The target is an FAD-dependent oxidoreductase from an Ignavibacteria bacterium, possibly one domain of it: MKIFKKLKDYTIIYKGYEEICENTLAFYFDSKDSGYSFEAGQYAYFSVSDSKFKDEKGNSRPFSFASSPLIKDKIMIAVRNNSSVFIKNLTELPAGAEVFLSKPAGGLAFSGDHSLPAVFISGGTGITPARSIIESSVLSRSSQRIYLFYSNKSESLAAFLEDFRSWSETSDNFSFIPLIEDTNNVKWKSEFGIIDETILKKYLNDLVNYRFYLTGPEKMVASVKNILSENKVLPENIQTENF

The starting design is a 94-residue helical minibinder: SEEEEIERDVAELAAEVKSASDAEFQALVPDIFDLGFAYGEGHEYARQVVEAIASKEDPEQGRRHLEKLLRLAREDDDHFNAAILREGLEEMDR

Structure prediction before any mutation:
Amino acid sequence: MKIFKKLKDYTIIYKGYEEICENTLAFYFDSKDSGYSFEAGQYAYFSVSDSKFKDEKGNSRPFSFASSPLIKDKIMIAVRNNSSVFIKNLTELPAGAEVFLSKPAGGLAFSGDHSLPAVFISGGTGITPARSIIESSVLSRSSQRIYLFYSNKSESLAAFLEDFRSWSETSDNFSFIPLIEDTNNVKWKSEFGIIDETILKKYLNDLVNYRFYLTGPEKMVASVKNILSENKVLPENIQTENF
Amino acid sequence: SEEEEIERDVAELAAEVKSASDAEFQALVPDIFDLGFAYGEGHEYARQVVEAIASKEDPEQGRRHLEKLLRLAREDDDHFNAAILREGLEEMDR
Repeated sequence: MKIFKKLKDYTIIYKGYEEICENTLAFYFDSKDSGYSFEAGQYAYFSVSDSKFKDEKGNSRPFSFASSPLIKDKIMIAVRNNSSVFIKNLTELPAGAEVFLSKPAGGLAFSGDHSLPAVFISGGTGITPARSIIESSVLSRSSQRIYLFYSNKSESLAAFLEDFRSWSETSDNFSFIPLIEDTNNVKWKSEFGIIDETILKKYLNDLVNYRFYLTGPEKMVASVKNILSENKVLPENIQTENF
Repeated sequence: SEEEEIERDVAELAAEVKSASDAEFQALVPDIFDLGFAYGEGHEYARQVVEAIASKEDPEQGRRHLEKLLRLAREDDDHFNAAILREGLEEMDR
């Protein structure tokens, strides 16, 4: 098809994958010679031309970058192992194979506002654009104050916990607040439950003084957006992506 | 230009999906995902395709086509296009 040629603007090299937590795969790419550049919080279409398995969809799928654009030689994405044909094709792709990227697009528009701290409220694989932004902030030693409220049903479903813990220990401007719903985890030393007004106010002052980025399951995004609206947070200070 | 060619191809796809039977629509699904949804500026192109389907002469057929695309997008966790498709379905329900 004509469109497949146009999705081959950039070439990156597949390096493999790993299961990074329960039912979650990270895919790694070498981007050193690609000339590719993106902004943190963006996504792109990933295309595989020599697919072993076919479905009724095309050969391209959009994924948010989970790694910082400041890392010029590597790209990472993280996805649910959802048994889709595209994910199966990618897991069976040999290391060294070419993968093609579209120009980067959309996603979260994180421009950084040094007068207002940023609050990420993320669930499940909605963590990926937040991780890209937070890693960029840490690597650049940004003075931007960032909070991450990271909600998962269980610890085993929460990707990248050690990364966020390490970054919160090494950056004075990053606060990490993970939550799990599984109250039977006796080793868990962080918050239990869902993200609600009580948890937000435990760690944040007057909510009108923050910019919010909500990325996760539709129900969580809607619930938190209602809480913010009831607390007079202006719509221009709220960005959302349903995952 | 490349951009002008893409815009023409998207306009052609939109016209095709607007008049497509169920069988013709099925054959267009790969093109919808590769052309209408795949470009970085693609929220505009995706919205053109979704609007064309939503404005079909047979609205029940249009709804079935959008619902199929939404299911397919969700199978891949394609939340970007799922949001646009959901908006199109909500517009049809008004």

The site on the target combines strands carrying Tyr43, Tyr45, Arg61, Pro62 and Glu241 with a polar loop running from Asp55 to Asn59. The target's N-terminal segment and C-terminal Phe243 also meet the binder. All structures and changes in binding described here are computed predictions, not measurements. Each mutant is built on the running best, initially the starting design, and compared with it.

## Mutant 1: L72Q

Leu72, in binder helix 4, rests against target Glu56 and Lys57. Glutamine makes no appreciable difference in silico, and the running best stands. Gln72 keeps only the Lys57 contact, which suggests that this spot does not demand a hydrophobic side chain.

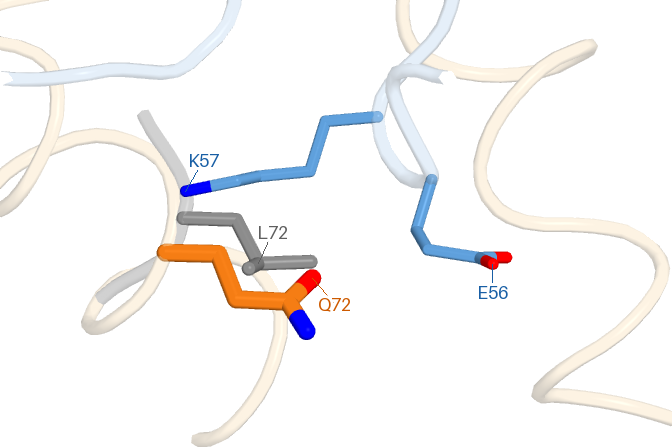
L72Q beside target Glu56 and Lys57, with the old side chain gray, the new one orange and target residues blue. Each close-up shows one of several predicted models, with close polar atoms joined by dashes; the text counts only contacts that most of the models share.

## Mutant 2: V29I and D78E

Val29, in binder helix 2, grazes target Glu56 and Lys57, while Asp78, in the loop before helix 5, lies against target Pro62. The pair is predicted to weaken binding and is dropped. The binder shifts, Ile29 meets Lys57, and Glu78 trades Pro62 for a salt bridge to that lysine. Binder Glu75 loses its own bridge to Lys57, and binder Asp34 leaves target Gly58 and Asn59. The new ion pair may simply displace better contacts.

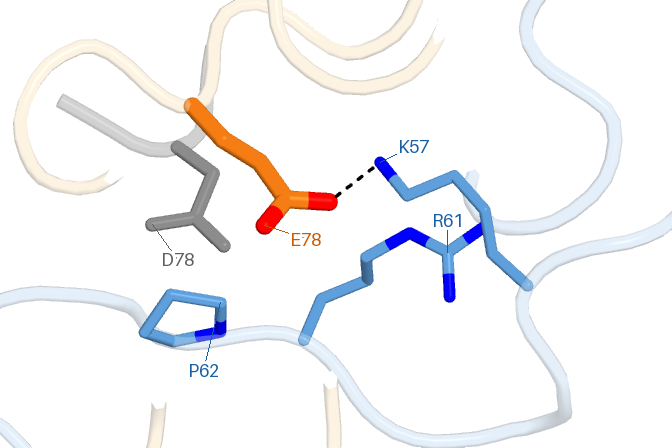
D78E with target Lys57, Arg61 and Pro62.

## Mutant 3: A38E and E75K

Binder Ala38, in helix 2, touches target Tyr45. Binder Glu75, in helix 4, pairs with target Lys57 and hydrogen-bonds through its backbone to target Asn82. The mutant performs about as well in silico and is not kept. In a shifted pose, Glu38 meets target Phe4 and Lys75 only brushes Asn82. New packing by binder Leu13 and Phe37 may offset the lost salt bridge.

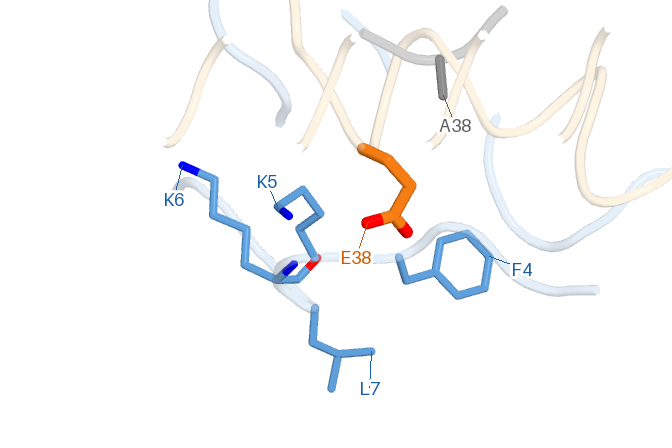
A38E near target Phe4, Lys6 and Leu7, with the old binder overlaid on the new pose.

## Mutant 4: Y39P

Tyr39, in the loop after binder helix 2, leans on target Ile3 and Lys6. With proline, the design underperforms in silico and is discarded. Pro39 lies instead against target Tyr43, Tyr45, Ser102 and Ala105. These contacts do not explain the loss, though proline's restricted backbone may suit the loop poorly.

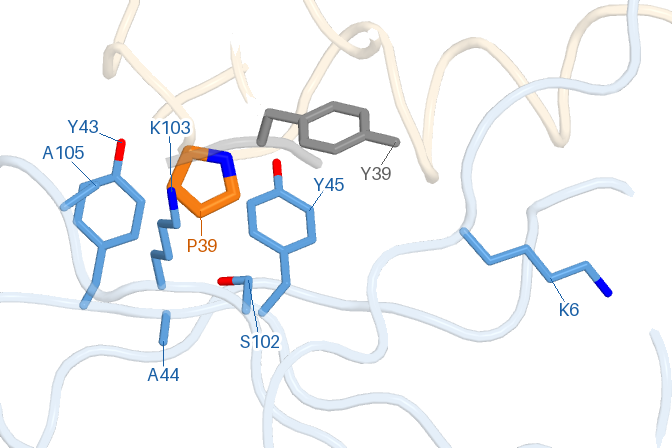
Y39P with target Lys6, Tyr43, Tyr45, Ser102 and Ala105.

## Mutant 5: Y39L

Leucine now replaces the same tyrosine beside target Ile3 and Lys6. Predicted binding is essentially unchanged, so Tyr39 stays. Leu39 hardly reaches target Leu7, while binder Phe37 gains packing on target Tyr45, Ser47 and Ser60. The ring at position 39 appears dispensable.

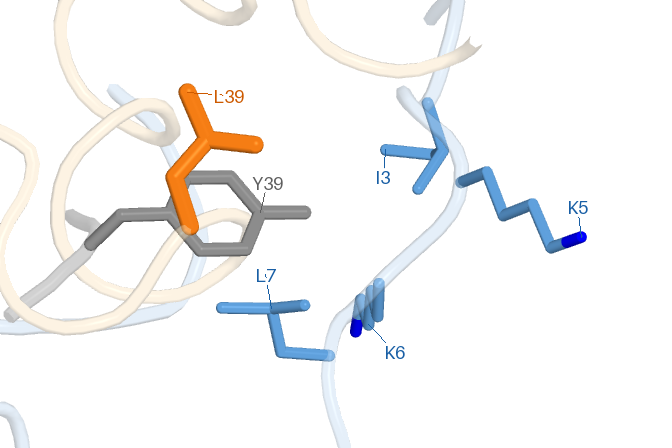
Y39L near target Ile3, Lys6 and Leu7.

## Mutant 6: D34V

Asp34, in binder helix 2, contacts target Ile3 and Gly58 and hydrogen-bonds to the backbone of target Asn59. Valine is predicted to weaken binding and is rejected. Val34 sits among target Ile3, Phe4 and Leu7, with a backbone hydrogen bond to Tyr45. Its side chain cannot accept a hydrogen bond, and the added hydrophobic contact apparently fails to repay the lost hold on the polar loop.

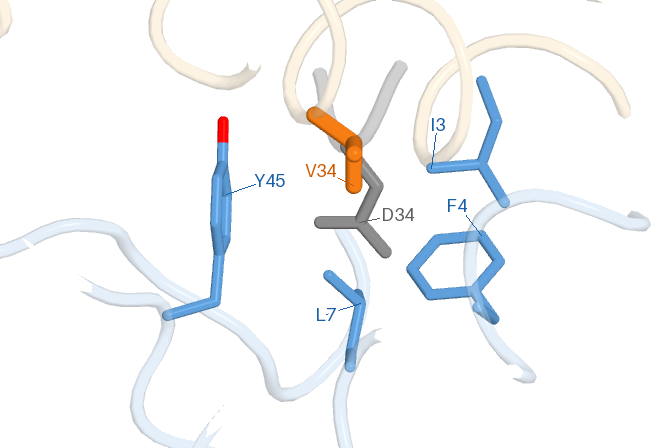
D34V with target Ile3, Phe4, Leu7 and Tyr45, the old binder overlaid on the new pose.

## Mutant 7: D78N

Binder Asp78, against target Pro62, becomes an amide of similar size. This mutant outperforms the starting design in silico and becomes the running best. Asn78 touches the same proline, so the contacts offer no explanation. Plausibly a neutral group costs less to shield from water beside a nonpolar ring. The glutamate of mutant 2 kept the charge and moved away.

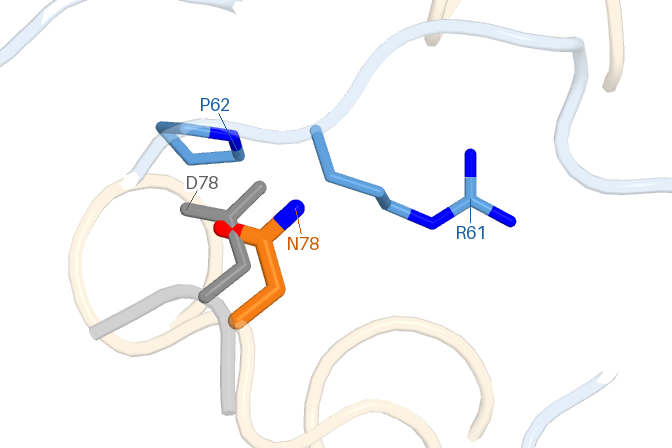
D78N beside target Arg61 and Pro62.

## Mutant 8: I6L

In the running best, Ile6 of binder helix 1 touches target Leu7. Leucine leaves predicted binding about level and is not adopted. Leu6 makes the same contact, as though either branched hydrocarbon will do.

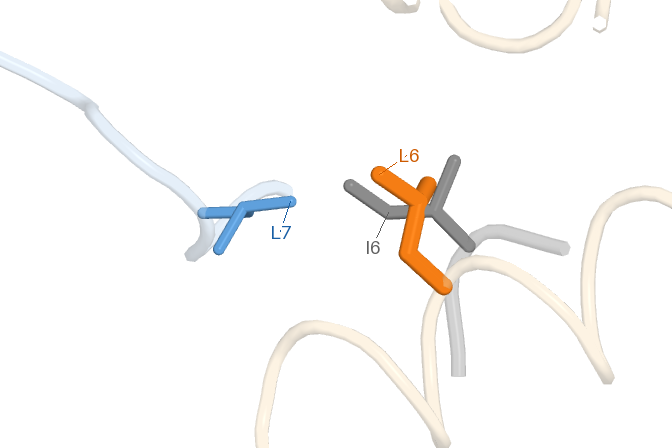
I6L against target Leu7.

## Mutant 9: E16Q and N81D

Glu16, in binder helix 1, forms a salt bridge with target Lys2. Asn81, in helix 5, hydrogen-bonds to target Tyr45. Together the mutations are predicted to strengthen binding, and both join D78N in the running best. Gln16 has no persistent partner, while Asp81 keeps the bond to Tyr45. A carboxylate can be a stronger acceptor for a tyrosine hydroxyl than an amide, but neither mutation is tested alone, so the credit remains unassigned.

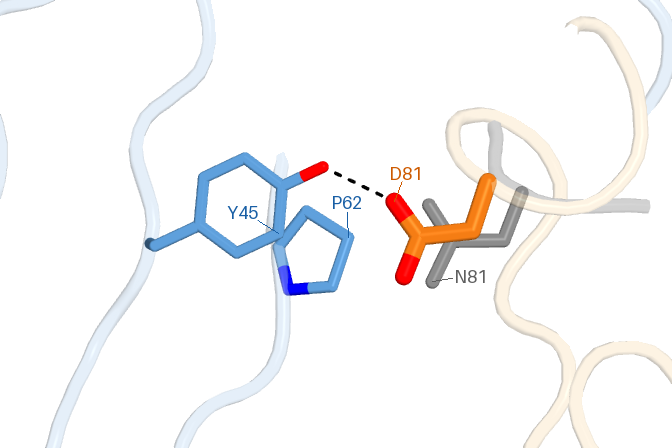
N81D with target Tyr45 and Pro62.

## Mutant 10: F80W

Phe80, in binder helix 5, nestles among target Tyr43, Pro62 and Glu241. Tryptophan neither outperforms nor underperforms it in silico, and phenylalanine stays. Trp80 has the same neighbors, so the patch seems to accept a larger ring without rewarding it.

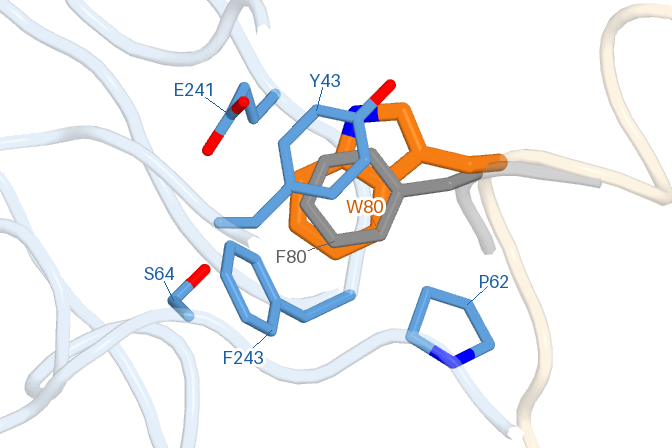
F80W among target Tyr43, Pro62, Ser64, Glu241 and Phe243.

## Mutant 11: F33I and A38G

In binder helix 2, Phe33 lies against target Lys57 and Ala38 against target Tyr45. The prediction hardly moves, and neither mutation is retained. Ile33 still contacts Lys57, and the backbone of Gly38 hydrogen-bonds to target Lys8. Binder Phe37 now packs against Tyr45, perhaps making up for the missing methyl group.

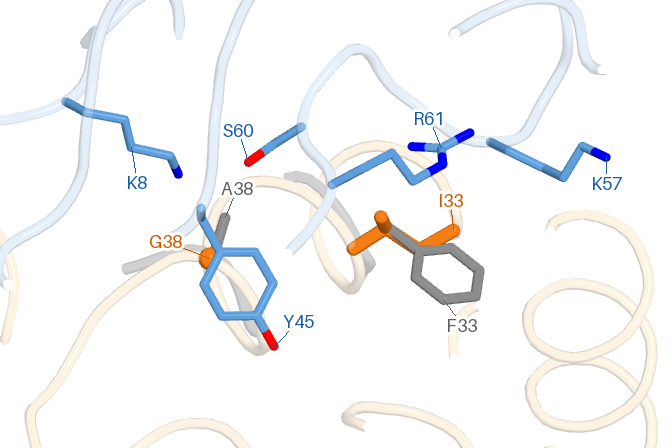
A38G and F33I with target Lys8, Tyr45 and Lys57.

## Mutant 12: V29I

Binder Val29, which here only skims target Glu56, is mutated alone. The result is a tie in silico, leaving the running best in place. Ile29 is just as peripheral. This points to D78E as the likelier liability in mutant 2, although the background has since changed.

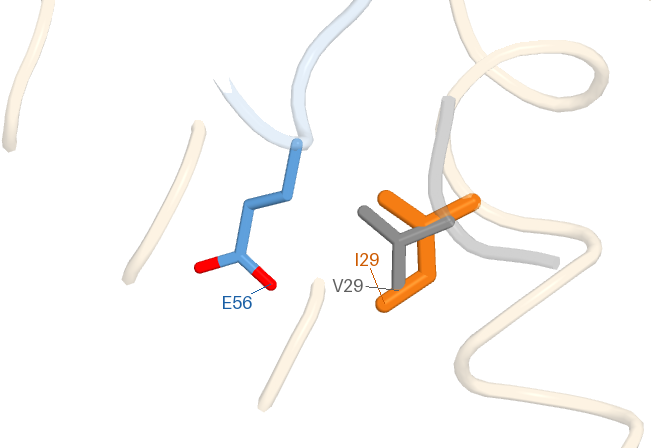
V29I near target Glu56.

## Mutant 13: F33Q and Y39N

Binder Phe33 contacts target Lys57, and binder Tyr39 now rests on target Leu7. Replacing both rings with amides has little predicted effect, and the pair is set aside. Gln33 stays against Lys57 and hydrogen-bonds to the backbone of target Gly58, while Asn39 meets target Tyr45. Neither position seems to need an aromatic residue.

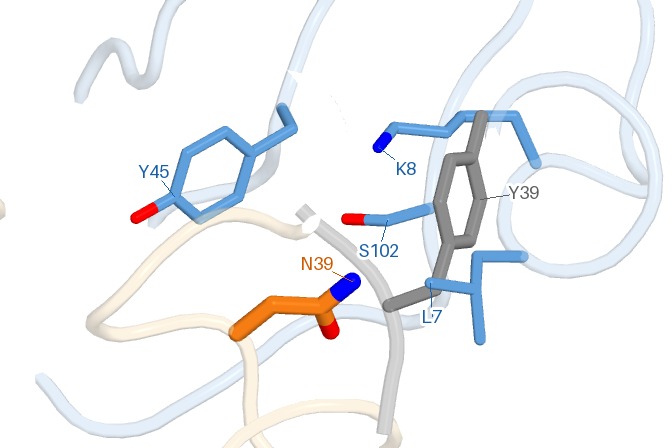
Y39N with target Leu7, Lys8, Tyr45 and Ser102, the old binder overlaid on the new pose.

## Mutant 14: I6L and Y39K

Binder Ile6 and Tyr39 both touch target Leu7. The double mutant outperforms the running best in silico and replaces it. Leu6 preserves its contact, while Lys39 hydrogen-bonds to the Leu7 backbone and forms a salt bridge with target Asp9. Binder Phe37 and His43 also gain packing on target Tyr45 and Tyr43, respectively. Since I6L alone was neutral on an earlier background, the likelier contributor is lysine, whose amine suits a carbonyl and a carboxylate.

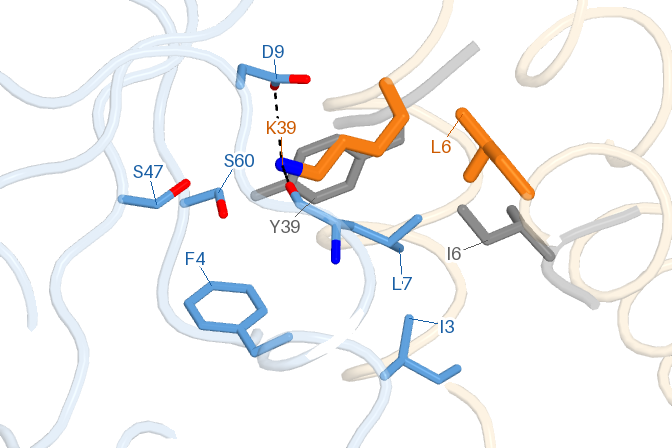
Y39K and I6L with target Ile3, Phe4, Leu7 and Asp9.

## Mutant 15: F37W and E41I

Phe37, in binder helix 2, packs against target Tyr45 and hydrogen-bonds to it through the backbone. Glu41, in the following loop, pairs with target Lys103. These mutations are predicted to weaken binding greatly and are abandoned. The pose changes as Trp37 lodges among target Leu7, Tyr45, Ser47 and residues 100 to 102, without the backbone bond. Ile41 scarcely reaches Lys103, and binder Ala38, Lys39 and His43 all lose contacts. Extra bulk may dislodge the segment, but its effect cannot be separated from that of the lost salt bridge.

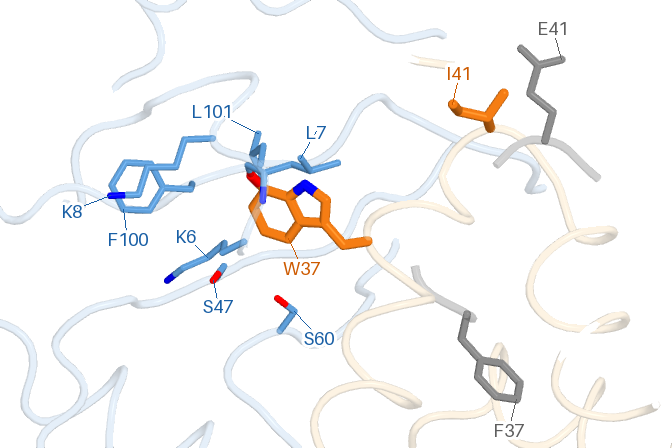
F37W and E41I with target Leu7, Ser47, Phe100 and Leu101, the old binder overlaid on the new pose.

## Mutant 16: K39H and E41Q

Binder Lys39 engages target Asp9 and the Leu7 backbone, and binder Glu41 pairs with target Lys103. The mutant matches the running best in silico without replacing it. His39 touches Leu7 and hydrogen-bonds to Asp9, while Gln41 lies along Lys103 and bonds to the backbone of target Pro104. These hydrogen bonds, perhaps helped by a new salt bridge from binder Asp34 to target Lys6, seem able to stand in for the lost ion pairs.

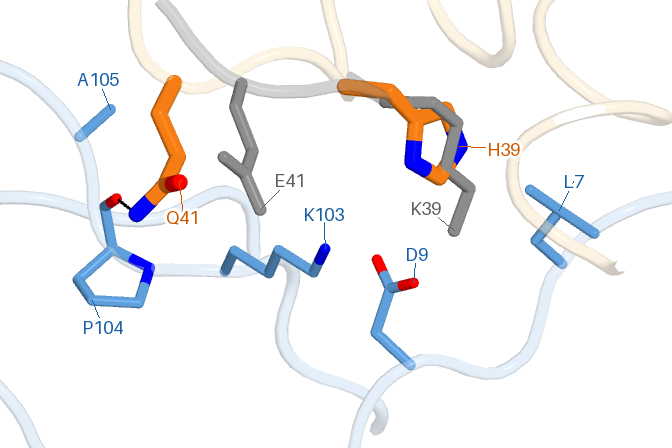
K39H and E41Q with target Leu7, Asp9, Lys103 and Pro104.

## The resulting design

The best design overall is mutant 14, carrying I6L, E16Q, Y39K, D78N and N81D: SEEEELERDVAELAAQVKSASDAEFQALVPDIFDLGFAKGEGHEYARQVVEAIASKEDPEQGRRHLEKLLRLAREDDNHFDAAILREGLEEMDR

It outperforms the starting design by a wide margin in silico, and its interface is predicted with confidence.

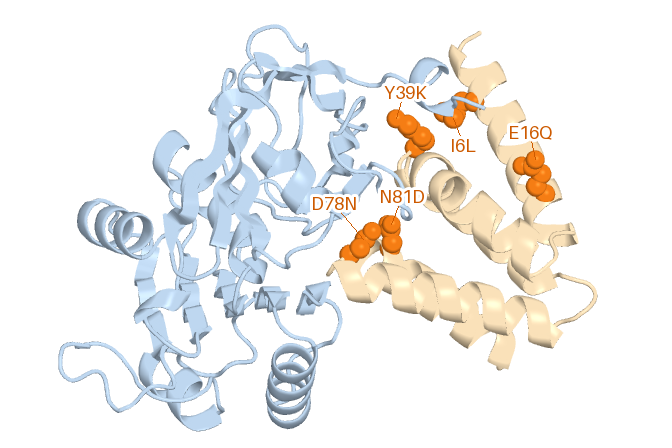
The final complex, with the target pale blue, the binder pale orange and side chains that differ from the start shown as orange spheres.

## What this target wants

On the target's strands, the predictions favor aromatic packing edged with hydrogen bonds. Binder Phe37 and Asp81 engage Tyr45, binder His43 meets Tyr43, and phenylalanine or tryptophan at binder position 80 covers Tyr43, Pro62 and Glu241. Binder His79 holds the target's C-terminus. Beside target Pro62, neutral asparagine is preferred to an acid at binder position 78.

Around the target's loops, the predictions favor complementary polar groups. Binder Asp34 bonds to the Asn59 backbone and Ser60, and binder Asp76, never mutated here, pairs with Lys57 and Arg61. Binder position 39 does best with a donor that reaches target Asp9, and position 41 with a polar side chain beside target Lys103. Binder positions 6, 29, 33, 38, 72 and 75 tolerate the substitutions tried, at least in some combinations.

The predictions argue against valine at binder position 34, proline at 39, probably glutamate at 78, and above all tryptophan at 37 together with isoleucine at 41. In those mutants, new contacts do not make up for the ones given up.